# A nanobody against 4-coumarate--CoA ligase

The binder covers a patch of 4-coumarate--CoA ligase made of the N-terminal stretch, a strand-and-loop segment, and a lysine-bearing helix leading to the C-terminal tail.

Target: MVVISHVGAPAELEALLLTHPEIADAAVIPFPDREVGQYPMAYIVRKGGSRLSETGVMEFVAKRVAPYKRIRKVAFVSAIPKNPSGKILRKDLIKLATSKL

Starting nanobody: EVQLVESGGGLVQAGGSLRLSCVASGIDISEDPFAWYRQPPGNERDWVATIAGGKQLYADSVKGRFTVSRDNAKNTLYLQMNSLEPEDTATYYCWDFTDLIWGQGTLVTVSS

Here is the predicted structure of the unmutated complex.
């Protein structure tokens, strides 16, 4: 049985992020934290010419979700890694994020 | 199918020790981040410890008493709990950051 964590479902936050006019693609992972255990982190692909900032992404989400679902870390990337069927390769993103702990 | 199964819970007197196990199937645990959480009776699930990137992180309430580890050959996570206190009474769950999966939990009861 799969139980969604206290952090909330990544797919819910990903769908919300994709409603933003300057975001081309997004992936959300739980990021380990020394105080609360985990919080959502977003990897964002901006649309061409966008000047969207990390703060801009975080504020967009914060206005639209409950406090525990708020994204507290953002990274901009050129592409979200996916398999041929289009499924996000979340393990690659988790490894990238946690290699810097 | 990815599954996590916790075991090792039980009744122990204050000051005692227990080792919890979380056996994973359908995934390789060797490099991925995992955590232990606990849910005291009538309360929300609280973070206990995380193992990630060769590092171990602990909640302040358990630091120095609990140790998280893994045995890659057995695909198993451990939580060694020493100097147990009645406040440690809870259902303990393992959490897989990568697959977003909880185990079913193992009950630990610490009596005075």
């Amino acid at each position: 049985m799969v139980v969604i964590s206290h952090v909330g479902a990544p797919a819910e936050l990903e769908a919300l992020l994709l409603t933003h006019p300057e975001i081309a693609d997004a992936a959300v992972i739980p990021f380990p934290d020394r105080e609360v255990g985990q919080y959502p982190m977003a990897y964002i692909v901006r649309k061409g010419g966008s000047r969207l900032s990390e703060t801009g992404v975080m504020e967009f989400v914060a206005k639209r979700v409950a406090p525990y679902k708020r994204i507290r870390k953002v990274a901009f990337v050129s592409a979200i890694p996916k398999n041929p069927s289009g499924k996000i390769l979340r393990k690659d993103l988790i490894k990238l994020a946690t290699s810097k702990l | 199918e990815v599954q996590l199964v916790e075991s090792g819970g039980g009744l122990v007197q204050a000051g005692g020790s227990l080792r919890l196990s979380c056996v994973a199937s359908g995934i390789d645990i060797s490099e991925d981040p995992f955590a232990w959480y606990r849910q005291p009776p009538g309360n929300e699930r609280d973070w206990v410890a995380t193992i990630a990137g060769g590092k171990q992180l602990y909640a302040d309430s358990v630091k120095g008493r609990f140790t998280v580890s893994r045995d890659n050959a057995k695909n198993t996570l451990y939580l060694q709990m020493n100097s147990l206190e009645p406040e440690d009474t809870a259902t303990y769950y393992c959490w897989d950051f990568t697959d977003l999966i909880w185990g079913q939990g193992t009950l630990v009861t610490v009596s005075s």

All structures and binding verdicts here are computed, not measured. Numbering is sequential along each chain, not an antibody scheme. Each trial alters the parent, the best design so far, and is compared with it.

## CDR3 and its surroundings

Problem 1. Binder T98 rests against target K91. Is T98F bad news for binding?

Solution. Yes, predicted binding falls sharply, and no reliable pose emerges. An aromatic ring may be too bulky beside this helix.

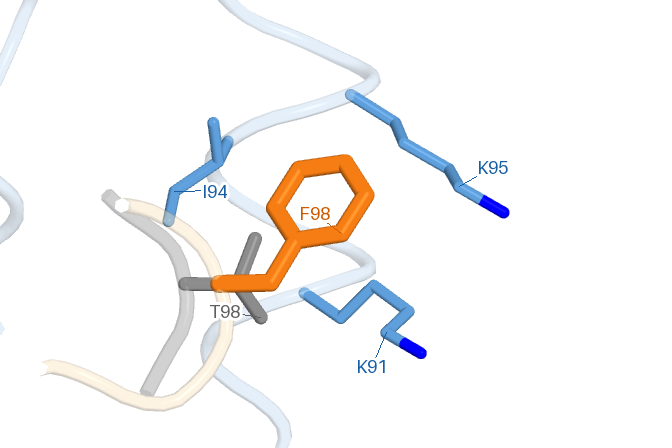
T98F near target K91, I94 and K95, with the old side chain gray, the new one orange and target residues blue. The close-ups each come from a single predicted structure, whose polar contacts are dashed; the text counts only contacts that most of the models share.

Problem 2. Binder L100 touches target P10 and P30. Would L100F compromise the hold on the target?

Solution. Yes, the predicted hold is far weaker, with no dependable pose. Both residues are hydrophobic, so leucine's size or shape probably matters.

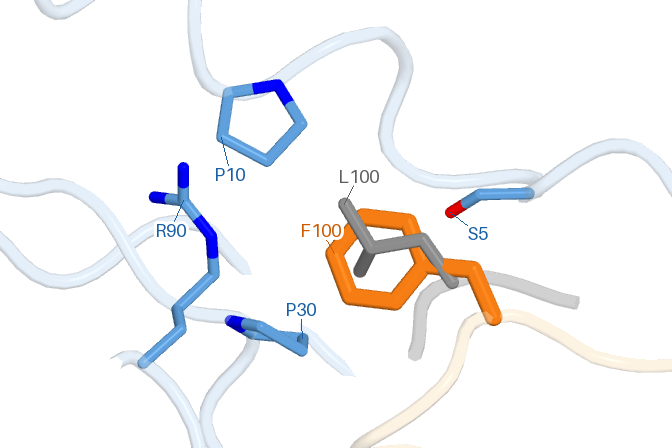
L100F near target S5, P10, P30 and R90.

Problem 3. Binder F97 lies against target P30, P32 and Q38. Is F97M worth making?

Solution. Probably not; binding is predicted to fall. Methionine keeps the prolines but loses Q38, as does the hydrogen bond from binder Y37. Binder W95 gains target V7 and P30, yet a flexible chain seems a poor substitute for a flat ring.

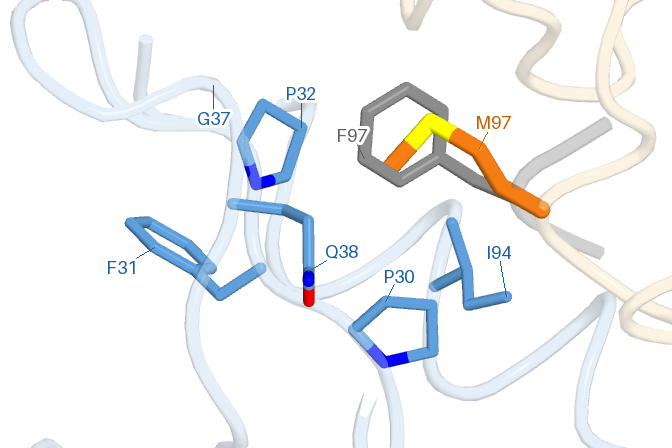
F97M near target P30, P32 and Q38.

Problem 4. Binder L57 touches target R34, F97 sits on the prolines and Q38, and I101 has no steady partner. Will the target be bound less tightly after L57S/F97K/I101S?

Solution. Yes, far less tightly in the prediction, with no convincing pose. A charge against the prolines is a plausible cause, but the changes cannot be separated.

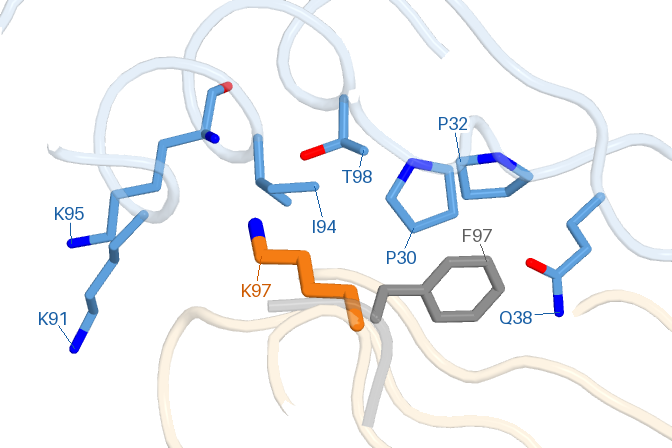
F97K, laid onto the parent's pose, near target P30, P32 and Q38.

## CDR2, the tail and the helix

Problem 5. Binder G54 has no steady contact, K55 touches target L101 and hydrogen-bonds to its backbone, and L57 meets target R34. Is G54S/K55E/L57M bad news?

Solution. No, predicted binding improves, and this becomes the parent. E55 forms a salt bridge with R34 while still touching L101, and M57 reaches target P32 as well as R34. S54 finds no partner, and binder W95 loses target Q38. Charge pairing probably helps, though this trial cannot apportion credit.

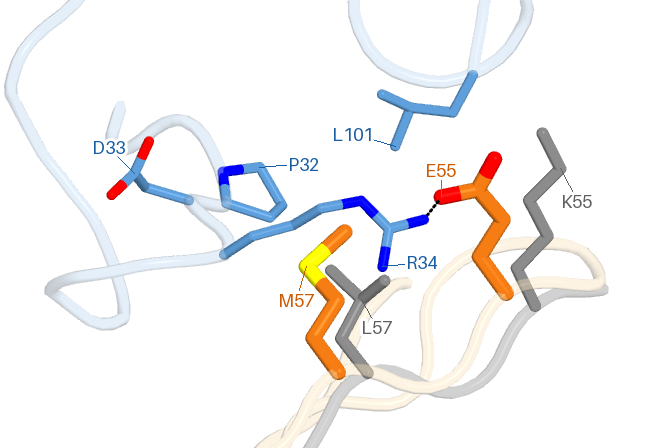
K55E and L57M near target P32, D33, R34 and L101.

Problem 6. Binder T98 is still the threonine that started out against target K91. Would T98F compromise this parent's hold?

Solution. Yes, the predicted hold weakens, though less drastically than in trial 1. The ring now lies along target K91, I94 and K95. Touching more of the helix need not mean fitting it better.

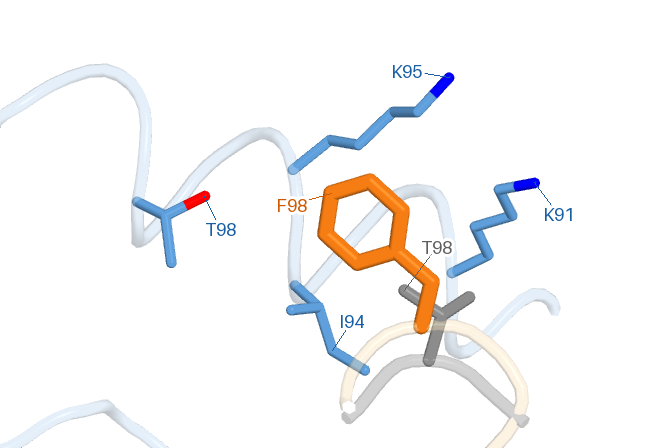
T98F near target K91, I94, K95 and T98.

Problem 7. Binder G53 makes no lasting contact with the target. Is G53R worth making?

Solution. Probably, yes. A large gain in binding is predicted, and the change is kept. R53 hydrogen-bonds to the backbone of target S99. Binder A52 settles against target L101, S54 pairs backbones with L101, and binder D32 forms a salt bridge with target K95. Replacing flexible glycine may steady the whole loop against the tail.

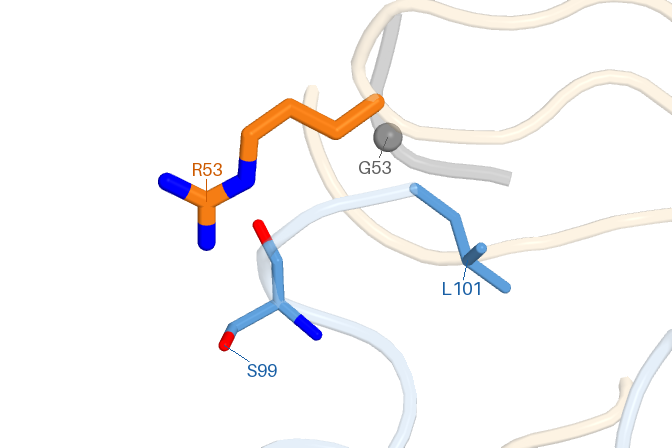
G53R near target S99 and L101.

Problem 8. Binder E55 bridges to target R34 and meets target L101 through both packing and a backbone hydrogen bond. Will the target be bound less tightly after E55D?

Solution. No, about equally tightly in the prediction, and the parent stays. Aspartate keeps the salt bridge and backbone bond, which apparently suffice here. Its packing on L101 goes, as does a hydrogen bond from binder S54 to that residue.

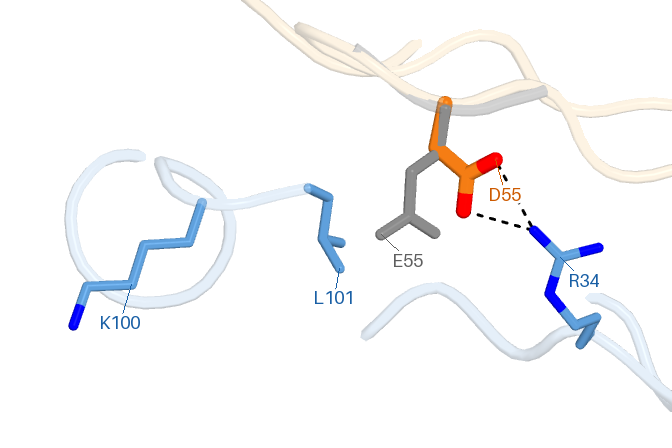
E55D near target R34, K100 and L101.

## Across the CDR loops

Problem 9. Binder P33, A52 and L100 touch target T98, L101 and P30, respectively. Is P33K/A52K/L100I bad news?

Solution. Yes, predicted binding drops steeply, leaving no trustworthy pose. The new lysines may crowd snug sites and repel the lysine-rich helix, but isoleucine's different branching could also contribute.

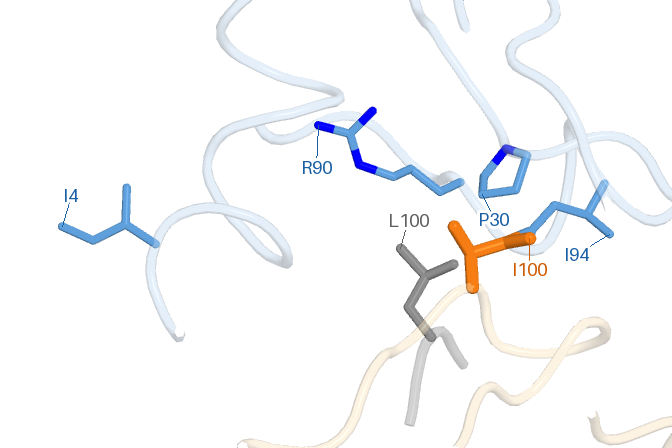
L100I near target I4, P30, R90 and I94.

Problem 10. Binder T50 grazes target P32 and G37, F97 covers P30, P32 and Q38, and L100 touches P30. Would T50S/F97L/L100M compromise the hold?

Solution. Yes, a weaker hold is predicted. S50 grazes only G37, M100 adds target P10, and L97 loses Q38, although binder W95 gains a hydrogen bond to it. The echo of F97M suggests the missing ring matters, without isolating it.

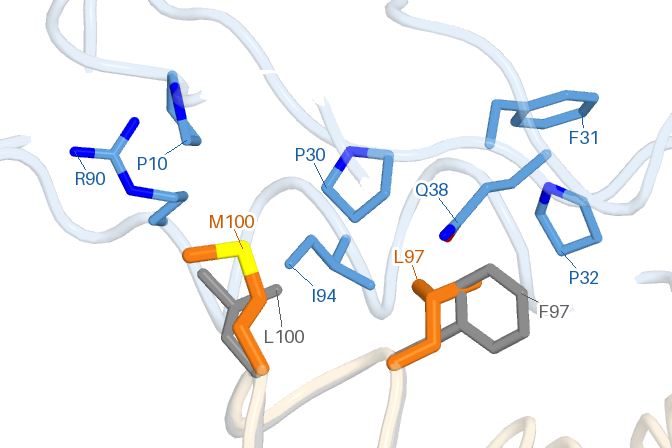
F97L and L100M near target P10, P30, P32 and Q38.

Problem 11. Binder T98 now touches target K91 and K95. Is T98A worth making?

Solution. Not for binding; little difference is expected, so threonine stays. Alanine retains K91 but loses K95, while binder D99 gains contact with K91. Given the phenylalanine results, modest size seems more important here than a hydroxyl.

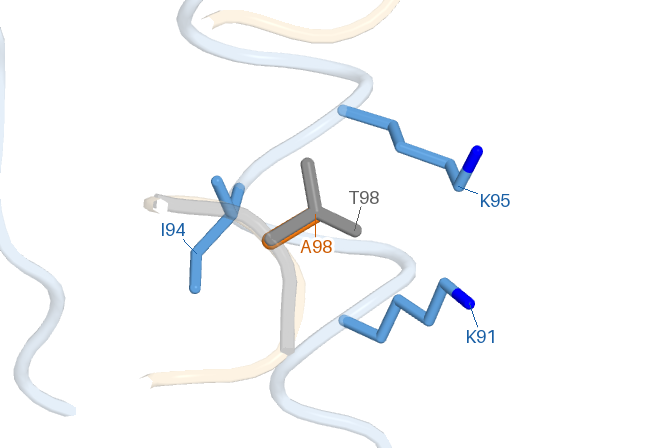
T98A near target K91, I94 and K95.

Problem 12. Binder Q56 only brushes target R34. Will the target be bound less tightly after Q56L?

Solution. No, more tightly by prediction, and this becomes the parent. L56 hydrogen-bonds to R34 through its backbone. Farther away, binder L100 gains target I4, H6 and V7, while binder W102 loses its packing on target S5. Leucine's side chain makes no evident contact, so the benefit may come from a shifted pose.

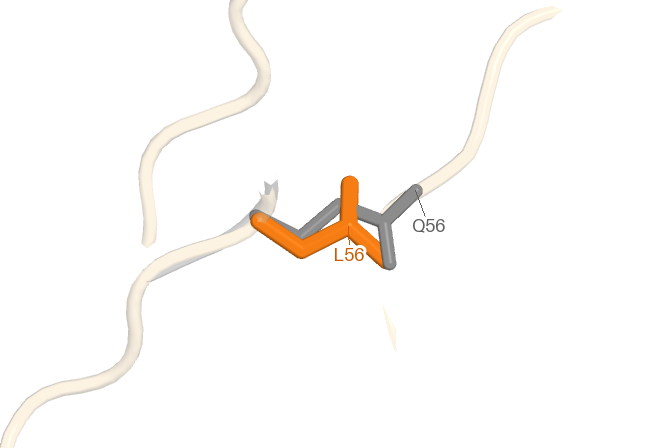
Q56L, with no target residue close enough to be drawn.

## Charged pairs and hydrophobic contacts

Problem 13. Binder D32 pairs with target K95, S54 hydrogen-bonds to target L101, and F97 covers P30, P32 and Q38. Is D32G/S54T/F97R bad news?

Solution. Yes, predicted binding is far poorer, and no credible pose is found. Removing an acid and putting a charge against the prolines could each hurt; no single change can be blamed.

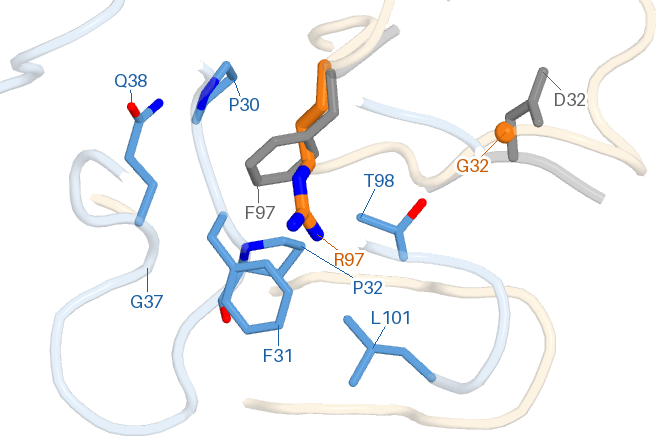
F97R and D32G, laid onto the parent's pose, near target P30, P32, Q38 and T98.

Problem 14. Binder E55 holds its salt bridge to target R34 and its contacts with target L101. Would E55K compromise the hold?

Solution. Yes, severely in the prediction. Lysine keeps the L101 contacts, but the salt bridge disappears, along with binder L56's bond to R34 and some packing on the target's N-terminus. Like charges probably repel, supporting a role for K55E in trial 5.

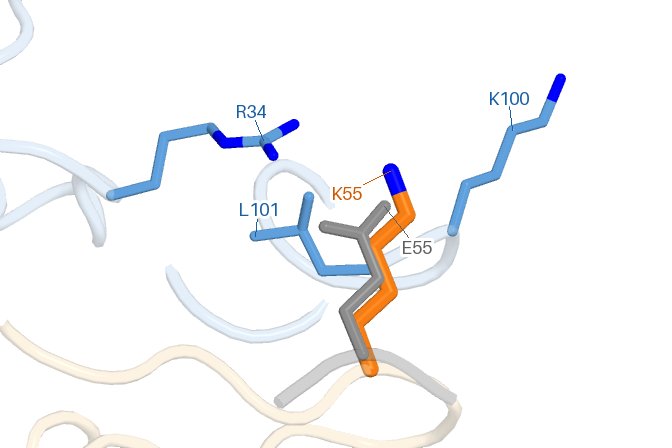
E55K near target R34, K100 and L101.

Problem 15. With L56 in place, binder E55 still engages target R34 and L101. Is E55D worth making in this setting?

Solution. Probably not; binding is predicted to fall. Aspartate preserves the local contacts, but binder Y37 loses target V2, and binder L100 loses target I4 and H6. The shorter acid, tolerated in trial 8, may pull this parent's pose away from the N-terminus.

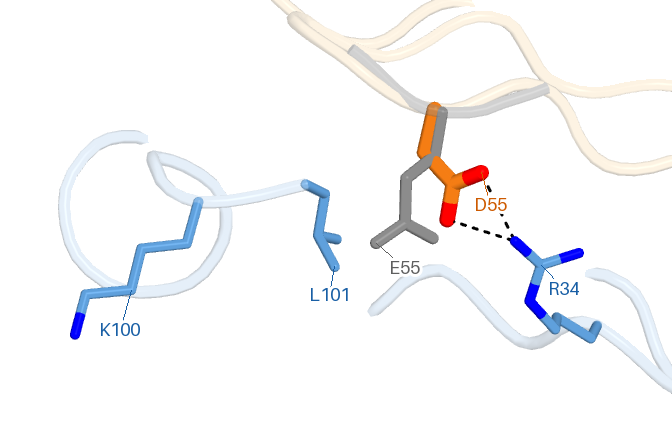
E55D near target R34, K100 and L101.

Problem 16. Binder L100 nestles among target I4, H6, V7 and P30. Will the target be bound less tightly after L100P?

Solution. Yes, much less tightly in the model. Proline makes no steady contact, and binder W95 shifts from target I4 and S5 to P30 and Q38. Proline probably lacks leucine's reach and may distort CDR3.

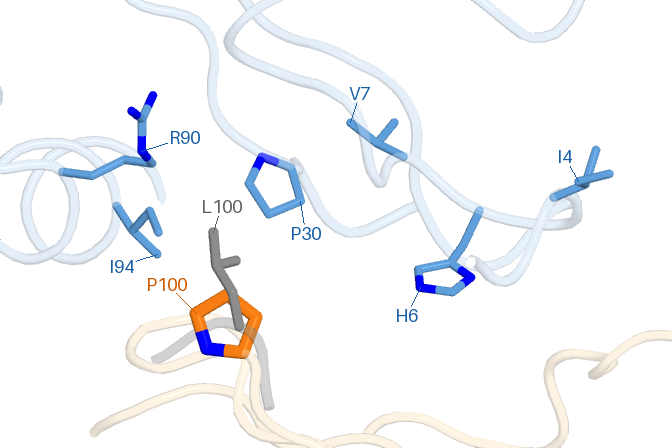
L100P near target I4, H6, V7 and P30.

## The whole interface

The best design comes from trial 12 and carries G53R/G54S/K55E/Q56L/L57M, all in CDR2. Its modelled interface is confident, and its predicted binding is far better than the starting nanobody's.

Final nanobody: EVQLVESGGGLVQAGGSLRLSCVASGIDISEDPFAWYRQPPGNERDWVATIARSELMYADSVKGRFTVSRDNAKNTLYLQMNSLEPEDTATYYCWDFTDLIWGQGTLVTVSS

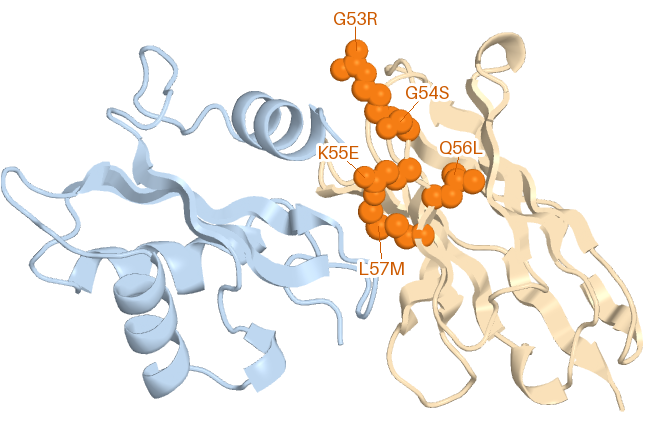
The final complex, with the target pale blue, the binder pale orange and side chains that differ from the start as orange spheres.

The predictions favor an aromatic ring at binder position 97, over target P30, P32 and Q38, and leucine at 100, against P30 and the N-terminal stretch. Binder Y37, W47, W95 and W102 supply surrounding aromatic contacts, though none was varied.

They also favor an acid at binder 55, preferably glutamate, facing target R34, with L56 and M57 alongside. Arginine is preferred to glycine at 53, apparently helping CDR2 meet target L101, although its own bond to S99 is not a steady feature of the final model. Binder D32 and D99 complement target K95 and K91, and binder position 98 suits a small residue.

The predictions argue against phenylalanine at binder 98 or 100, proline at 100, lysine at 55, and giving up the ring at 97. Positive charges at 33, 52 and 97 are suspect too, but were tried only alongside other changes.